# Mutating a minibinder against a Euzebya cupin

The target is a cupin type-2 domain-containing protein from Euzebya.

Target sequence: MDEHHAHREAPASNLSAALARITEAYSPRTVARVNDYEVRVARLQGAFDWHEHTRTDEFFMCLSGEFVLQVQLDTGLEEIHMGVGDIFVVPKGVKHRPVAKDIAEVLLFEPADTINTGD

Starting binder sequence: SVRPIYRAVFALEQGGAENDAIVRAGAREARDDPNGQEFLYNALKKSPDRERFRAILEEVFAQ

Modelled complex:
């Protein structure tokens, strides 16, 4: 019975190793699955497209560098600075984009069918 | 607080003379920063006031 635990023999995923394989900004890579969600990592450089997710919140964690989340509200532009270790959740239906002057790296946690350019 | 260069990117894309001061502040931050200058020029491509804001960026970068 115990020798059939093949899943226990898989090595841990490493965020730095996954990030090192990324060659394009704003091209997320899946590093783990948790139920119907994925843990993804991405490199941010420059301004991404304005987008929203109508049915899901969007989780951001800054892993390296720094960036700004620009969020369009009825009251105007809001900006959230993201440094290493910061977490922010953009609510569903809220138009936003990440913007990075230099290179930043992020962790995302979102449903497996999420497309980074929105819906 | 958010650095001026990030505010300048949005201001460049939005346009309008009321944004000149914000654009200048972002340009001053990027004066000795080639990556920052490229960052602003990429936003400038989307600006409805491209010629006027280009002149502002060039003026500040020449200082």
């Amino acid at each position: 019975m115990d020798e059939h635990h093949a899943h226990r023999e898989a090595p841990a995923s490493n965020l730095s190793a996954a990030l090192a394989r990324i060659t394009e900004a704003y091209s997320p890579r899946t590093v783990a699955r948790v139920n119907d969600y994925e843990v993804r990592v991405a490199r941010l450089q420059g301004a991404f497209d304005w987008h929203e997710h109508t049915r899901t919140d969007e989780f951001f964690m800054c892993l390296s560098g720094e960036f700004v989340l620009q969020v369009q509200l009825d009251t105007g532009l809001e900006e959230i600075h993201m440094g290493v270790g910061d977490i922010f959740v953009v609510p569903k239906g809220v138009k936003h984009r990440p913007v990075a002057k230099d290179i930043a790296e992020v962790l995302l946690f979102e449903p497996a069918d999420t497309i980074n350019t929105g819906d | 607080s958010v650095r001026p260069i990030y505010r300048a990117v949005f201001a460049l894309e939005q346009g309008g003379a009321e944004n000149d001061a914000i654009v200048r502040a972002g340009a001053r931050e990027a004066r000795d920063d080639p990556n920052g200058q490229e960052f602003l020029y990429n936003a400038l491509k989307k600006s409805p006031d491209r010629e006027r804001f280009r002149a502002i960026l060039e003026e500040v970068f020449a200082q």

All structures and binding changes here are computed predictions, not experimental observations.

## The first helix and its surroundings

Problem: Could mutating tyrosine 6 to phenylalanine cost the template (the best binder so far) some of its grip?

Solution: Yes, the predicted grip loosens. The first-helix ring still rests on target Val68, Val99, Ala100 and Lys101, but loses its hydroxyl's hydrogen bond to the Lys101 backbone, which probably matters in this template.

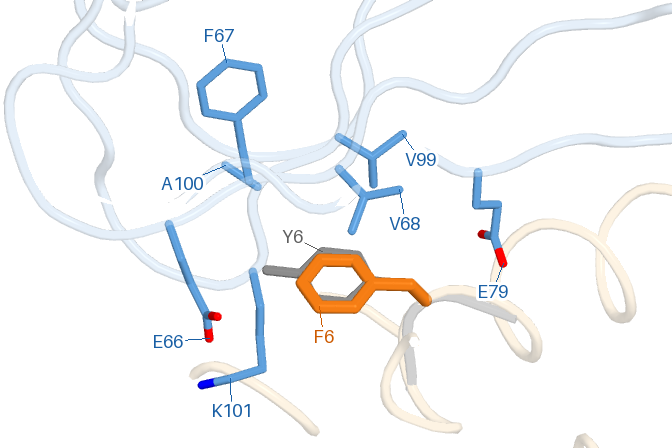
Tyrosine 6 to phenylalanine near target Val68 and Lys101, with the old side chain gray, the new orange and target residues blue. These views use one predicted model apiece and draw its polar contacts as dashes; the description keeps to bonds found in a majority of the models.

Problem: Can the tyrosine 6 to lysine variant out-bind the template?

Solution: No, predicted binding falls far short. The model cannot place this variant reliably. A flexible, charged chain likely suits the greasy target valines poorly.

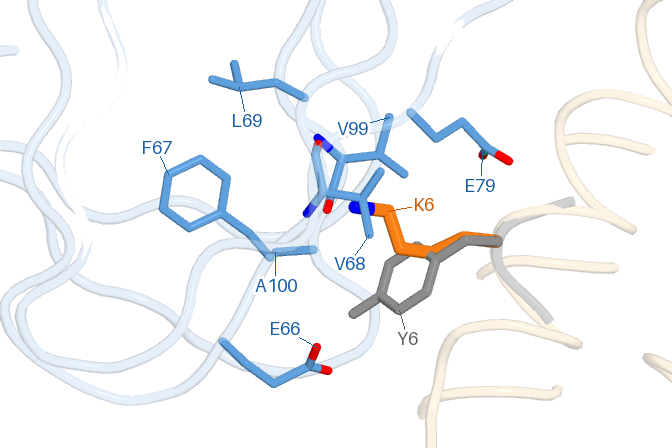
Tyrosine 6 to lysine, overlaid on the template's pose, near target Val68 and Val99.

Problem: What happens if we combine arginine 3 to aspartate, tyrosine 6 to isoleucine and aspartate 33 to tryptophan?

Solution: Predicted binding weakens. Binder Asp3, in the opening loop, pairs with target Lys101 instead of Glu66. Ile6 loses tyrosine's hydrogen bonds, and Trp33 only packs against Lys101, where aspartate formed a salt bridge. The trial cannot apportion the blame.

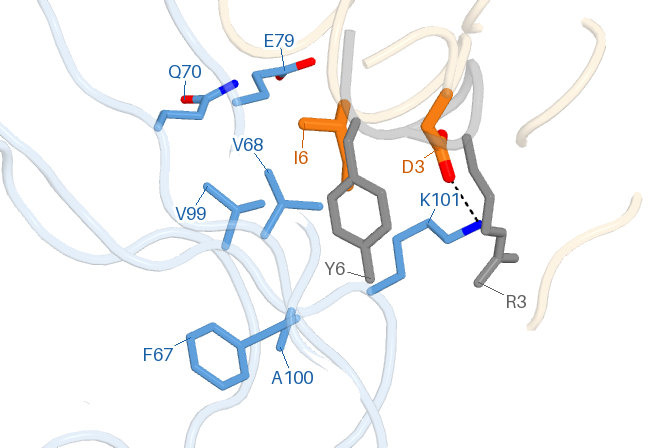
Tyrosine 6 to isoleucine and arginine 3 to aspartate near target Val68 and Lys101.

Problem: Does phenylalanine 10 to valine increase binding, decrease it or leave it unchanged?

Solution: It decreases predicted binding. One helical turn beyond position 6, phenylalanine lies against target Trp50 and Leu77. Valine touches Leu77 and Gln70 but seems too short to reach Trp50.

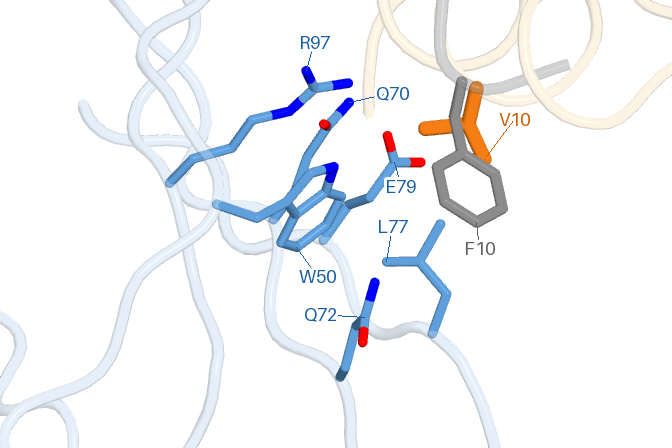
Phenylalanine 10 to valine near target Trp50, Gln70 and Leu77.

Problem: Is phenylalanine 10 to serine a neutral mutation?

Solution: No, it is predicted to be detrimental. Serine hydrogen-bonds to target Gln70 and Glu79 but leaves Trp50 and Leu77, while binder Tyr6 loses its bond to Gln70. Polar contacts apparently cannot replace the ring's packing.

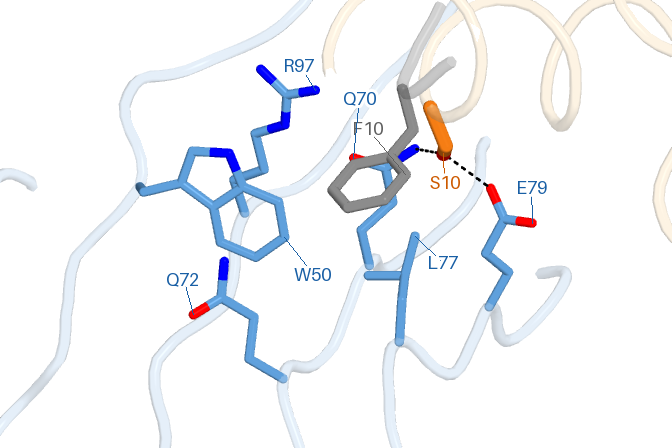
Phenylalanine 10 to serine near target Trp50, Gln70 and Glu79.

Problem: Could tyrosine 6 to phenylalanine, phenylalanine 10 to tyrosine and glutamate 13 to leucine together loosen the grip?

Solution: Yes, the predicted grip loosens sharply. No dependable binding arrangement emerges. Leucine cannot keep binder Glu13's salt bridge to target Arg97, though either ring change may also contribute.

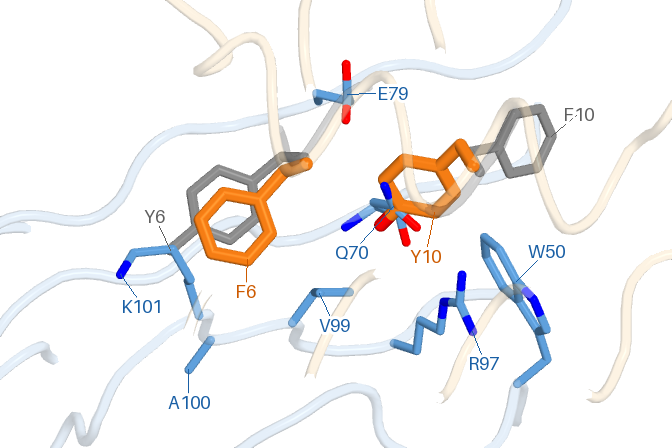
Tyrosine 6 to phenylalanine and phenylalanine 10 to tyrosine, overlaid on the template's pose, near target Trp50 and Val99.

## The loops and both contacting helices

Problem: Can a variant with valine 2 to histidine, arginine 3 to serine and asparagine 35 to tyrosine beat the template?

Solution: No, it is predicted to bind far worse, and its placement is uncertain. In the template, Val2 touches target Val68 and Glu79, Arg3 pairs with target Glu66, and third-helix Asn35 hydrogen-bonds to target Asp102. Disturbing any of these could be responsible.

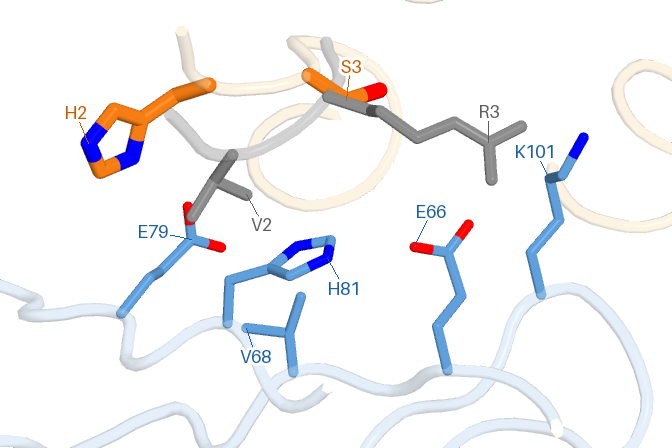
Arginine 3 to serine and valine 2 to histidine near target Glu66, Val68 and Glu79.

Problem: What happens to binding with glycine 36 to glutamate?

Solution: It gets much weaker in the prediction, with no trustworthy complex. This third-helix glycine only grazes target Lys101. An acid might seem a natural partner, but there may be no room for a side chain.

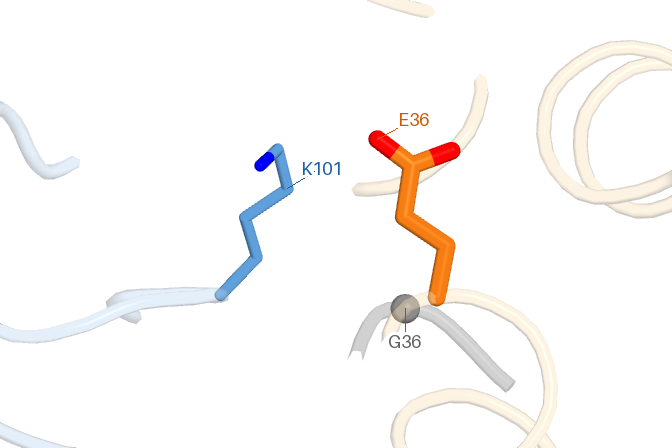
Glycine 36 to glutamate beside target Lys101.

Problem: How would you classify the combined effect of arginine 7 to alanine, glutamate 13 to proline and phenylalanine 39 to aspartate?

Solution: Predicted binding is greatly decreased, and the model finds no convincing fit. Arg7 only brushed target Glu79. Proline removes the acid facing target Arg97 and may distort the helix, while aspartate puts charge where a third-helix ring covered target Gly46, Val99, Ala100 and Lys101.

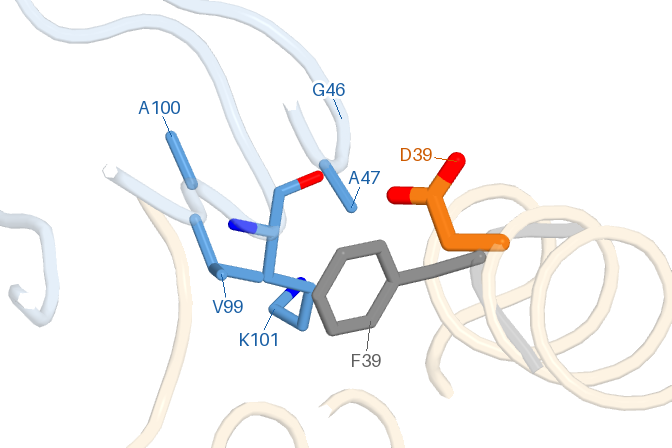
Phenylalanine 39 to aspartate, overlaid on the template's pose, near target Gly46 and Val99.

Problem: Is aspartate 33 to arginine neutral for binding?

Solution: No, it is predicted to be very detrimental, leaving the binder's position unresolved. This loop aspartate forms a salt bridge with target Lys101. Reversing the charge probably turns attraction into repulsion, despite target Asp102 nearby.

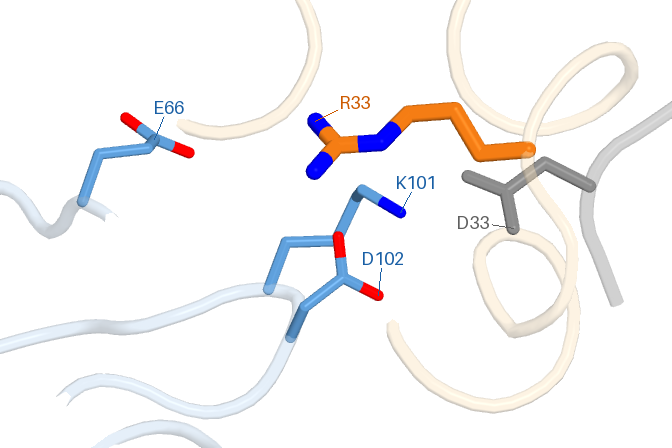
Aspartate 33 to arginine, overlaid on the template's pose, near target Lys101 and Asp102.

Problem: Could arginine 3 to aspartate, tyrosine 6 to phenylalanine and glycine 36 to alanine cost the binder some grip?

Solution: Yes, much of its predicted grip. The complex is too uncertain to read. Losing the salt bridge to target Glu66, losing the tyrosine hydroxyl and crowding target Lys101 are all possible causes.

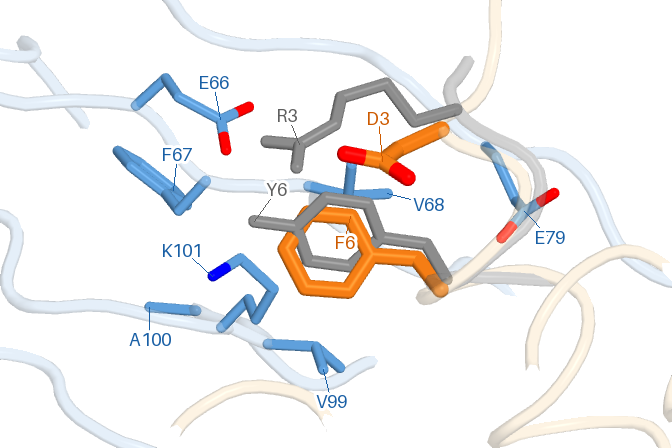
Tyrosine 6 to phenylalanine and arginine 3 to aspartate, overlaid on the template's pose, near target Glu66 and Lys101.

Problem: Can arginine 3 to asparagine, tyrosine 6 to histidine and phenylalanine 10 to valine together outdo the template?

Solution: No, predicted binding falls well short, without a credible docking. The charge facing target Glu66 disappears and both aromatic residues shrink. Val10 already hurt alone, and the others plausibly add to the loss.

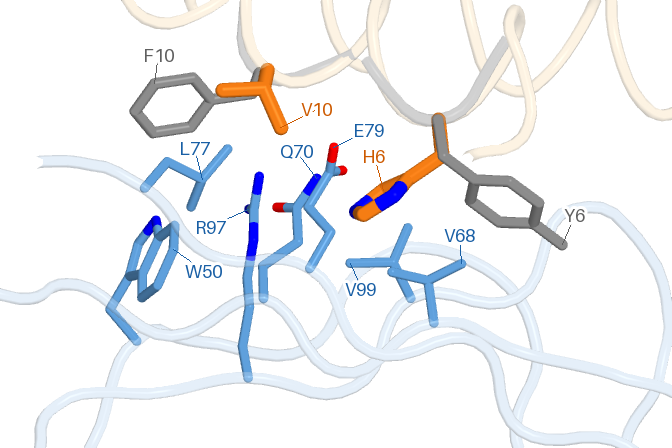
Tyrosine 6 to histidine and phenylalanine 10 to valine, overlaid on the template's pose, near target Trp50 and Val68.

## The N-terminal end and its neighbors

Problem: What happens if we go with serine 1 to arginine?

Solution: Predicted binding improves, and this variant becomes the template. Neither residue holds a steady target contact in this trial, and binder Tyr6 loses its backbone hydrogen bond to target Gln70. The contacts do not explain the gain.

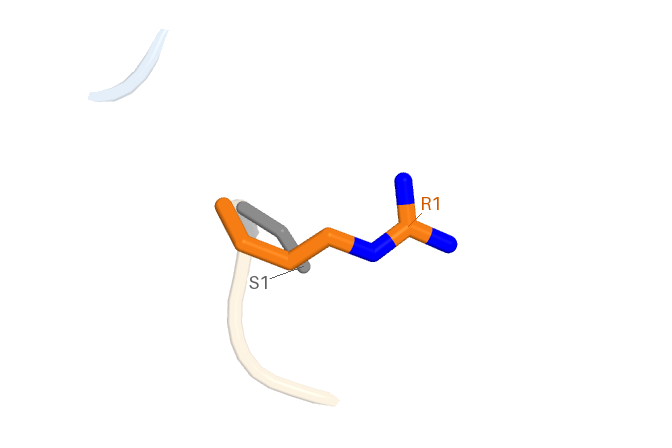
Serine 1 to arginine, with no target residue close enough to draw.

Problem: Do tyrosine 6 to phenylalanine, arginine 7 to lysine and phenylalanine 39 to leucine together increase binding, decrease it or leave it unchanged?

Solution: They increase predicted binding, and all three join the template. Phe6 gives up the hydrogen bond to target Lys101 but adds packing against Glu66. Lys7 forms a salt bridge with target Glu79, which arginine hardly touched. Leu39 trades target Ala100 for Gly46, and binder Asp33 and Asn35 settle against Lys101. Phe6 hurt alone earlier, so its effect may depend on its companions; none can be credited separately.

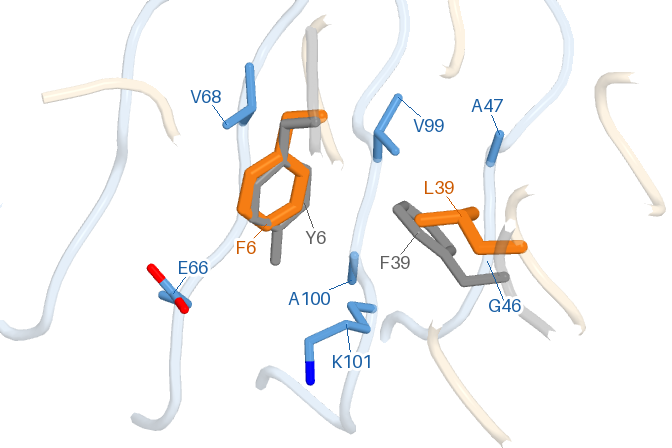
Tyrosine 6 to phenylalanine and phenylalanine 39 to leucine near target Gly46, Val68 and Val99.

Problem: Is isoleucine 5 to aspartate a neutral change?

Solution: No, it is predicted to be strongly detrimental. Aspartate keeps this first-helix position against target Lys101 and adds a salt bridge, but binder Lys7 loses target Glu79 and Phe6 loses target Glu66. Isoleucine's nonpolar bulk may help seat the helix.

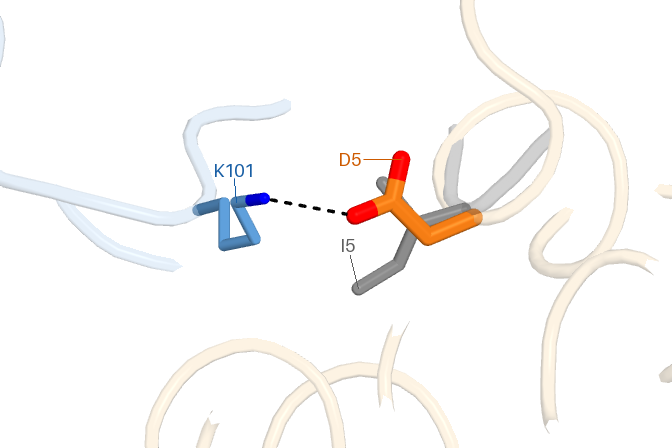
Isoleucine 5 to aspartate beside target Lys101.

Problem: Could phenylalanine 6 to tryptophan weaken the binder's hold?

Solution: Yes, the predicted hold weakens. Tryptophan reaches target Phe67 and His81 and hydrogen-bonds to Gln70 and the Val99 backbone, but leaves Ala100 and Lys101. Binder Lys7 also loses its salt bridge, suggesting that the larger ring shifts the fit.

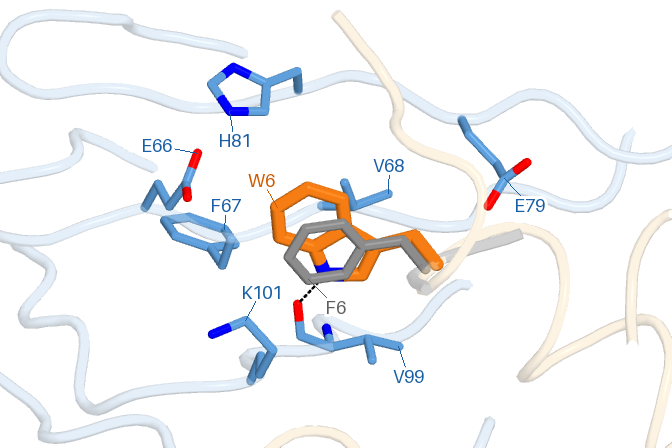
Phenylalanine 6 to tryptophan near target Phe67, His81 and Val99.

Problem: Can a variant with valine 2 to serine, arginine 3 to aspartate and alanine 43 to valine out-bind the template?

Solution: No, it is predicted to fall far short. Ser2 and Asp3 merely skim target His81, giving up Glu79 packing and the Glu66 salt bridge. Third-helix Val43 just brushes target Ala47. New polar contacts with target Trp50 and Asp49 apparently cannot compensate.

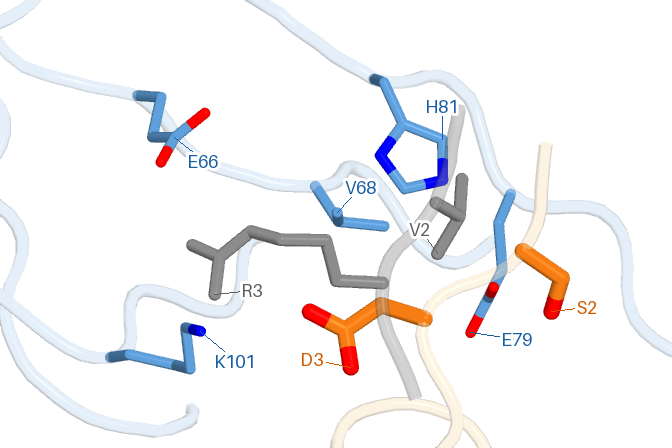
Valine 2 to serine and arginine 3 to aspartate near target Glu66, Glu79 and His81.

## The whole interface

The best design carries Arg1, Phe6, Lys7 and Leu39, and is predicted to bind far better than the start. Its modelled interface is confident, with Arg1 now resting against target His81.

Final binder sequence: RVRPIFKAVFALEQGGAENDAIVRAGAREARDDPNGQELLYNALKKSPDRERFRAILEEVFAQ

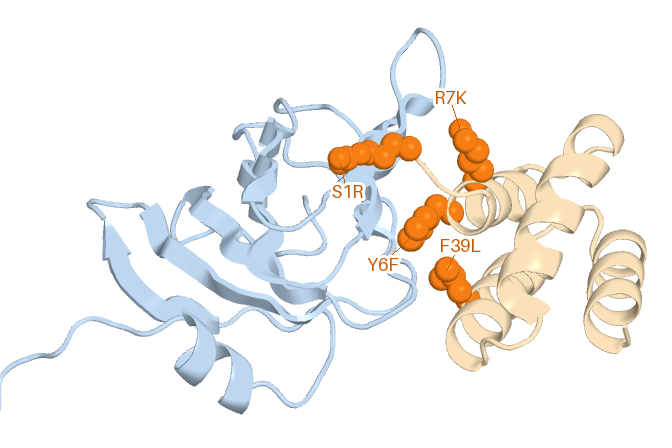
The final complex, with the target pale blue, the binder pale orange and side chains that differ from the start as orange spheres.

The predictions favor a nonpolar core: a six-membered aromatic ring at binder position 6 over target Val68 and Val99, Phe10 against target Trp50 and Leu77, Ile5 against target Lys101, and a hydrophobic residue at 39 near target Gly46 and Val99.

Around it, they favor complementary charges: binder Arg3 with target Glu66, Lys7 with target Glu79, Glu13 with target Arg97, and Asp33 with target Lys101. Of these, only position 33 was changed alone. Arginine at position 1 also helps, for unclear reasons.

They disfavor shrinking position 10, lysine or tryptophan at 6, and arginine at 33. They also disfavor acids at 5 or in place of Gly36, even with target Lys101 so close.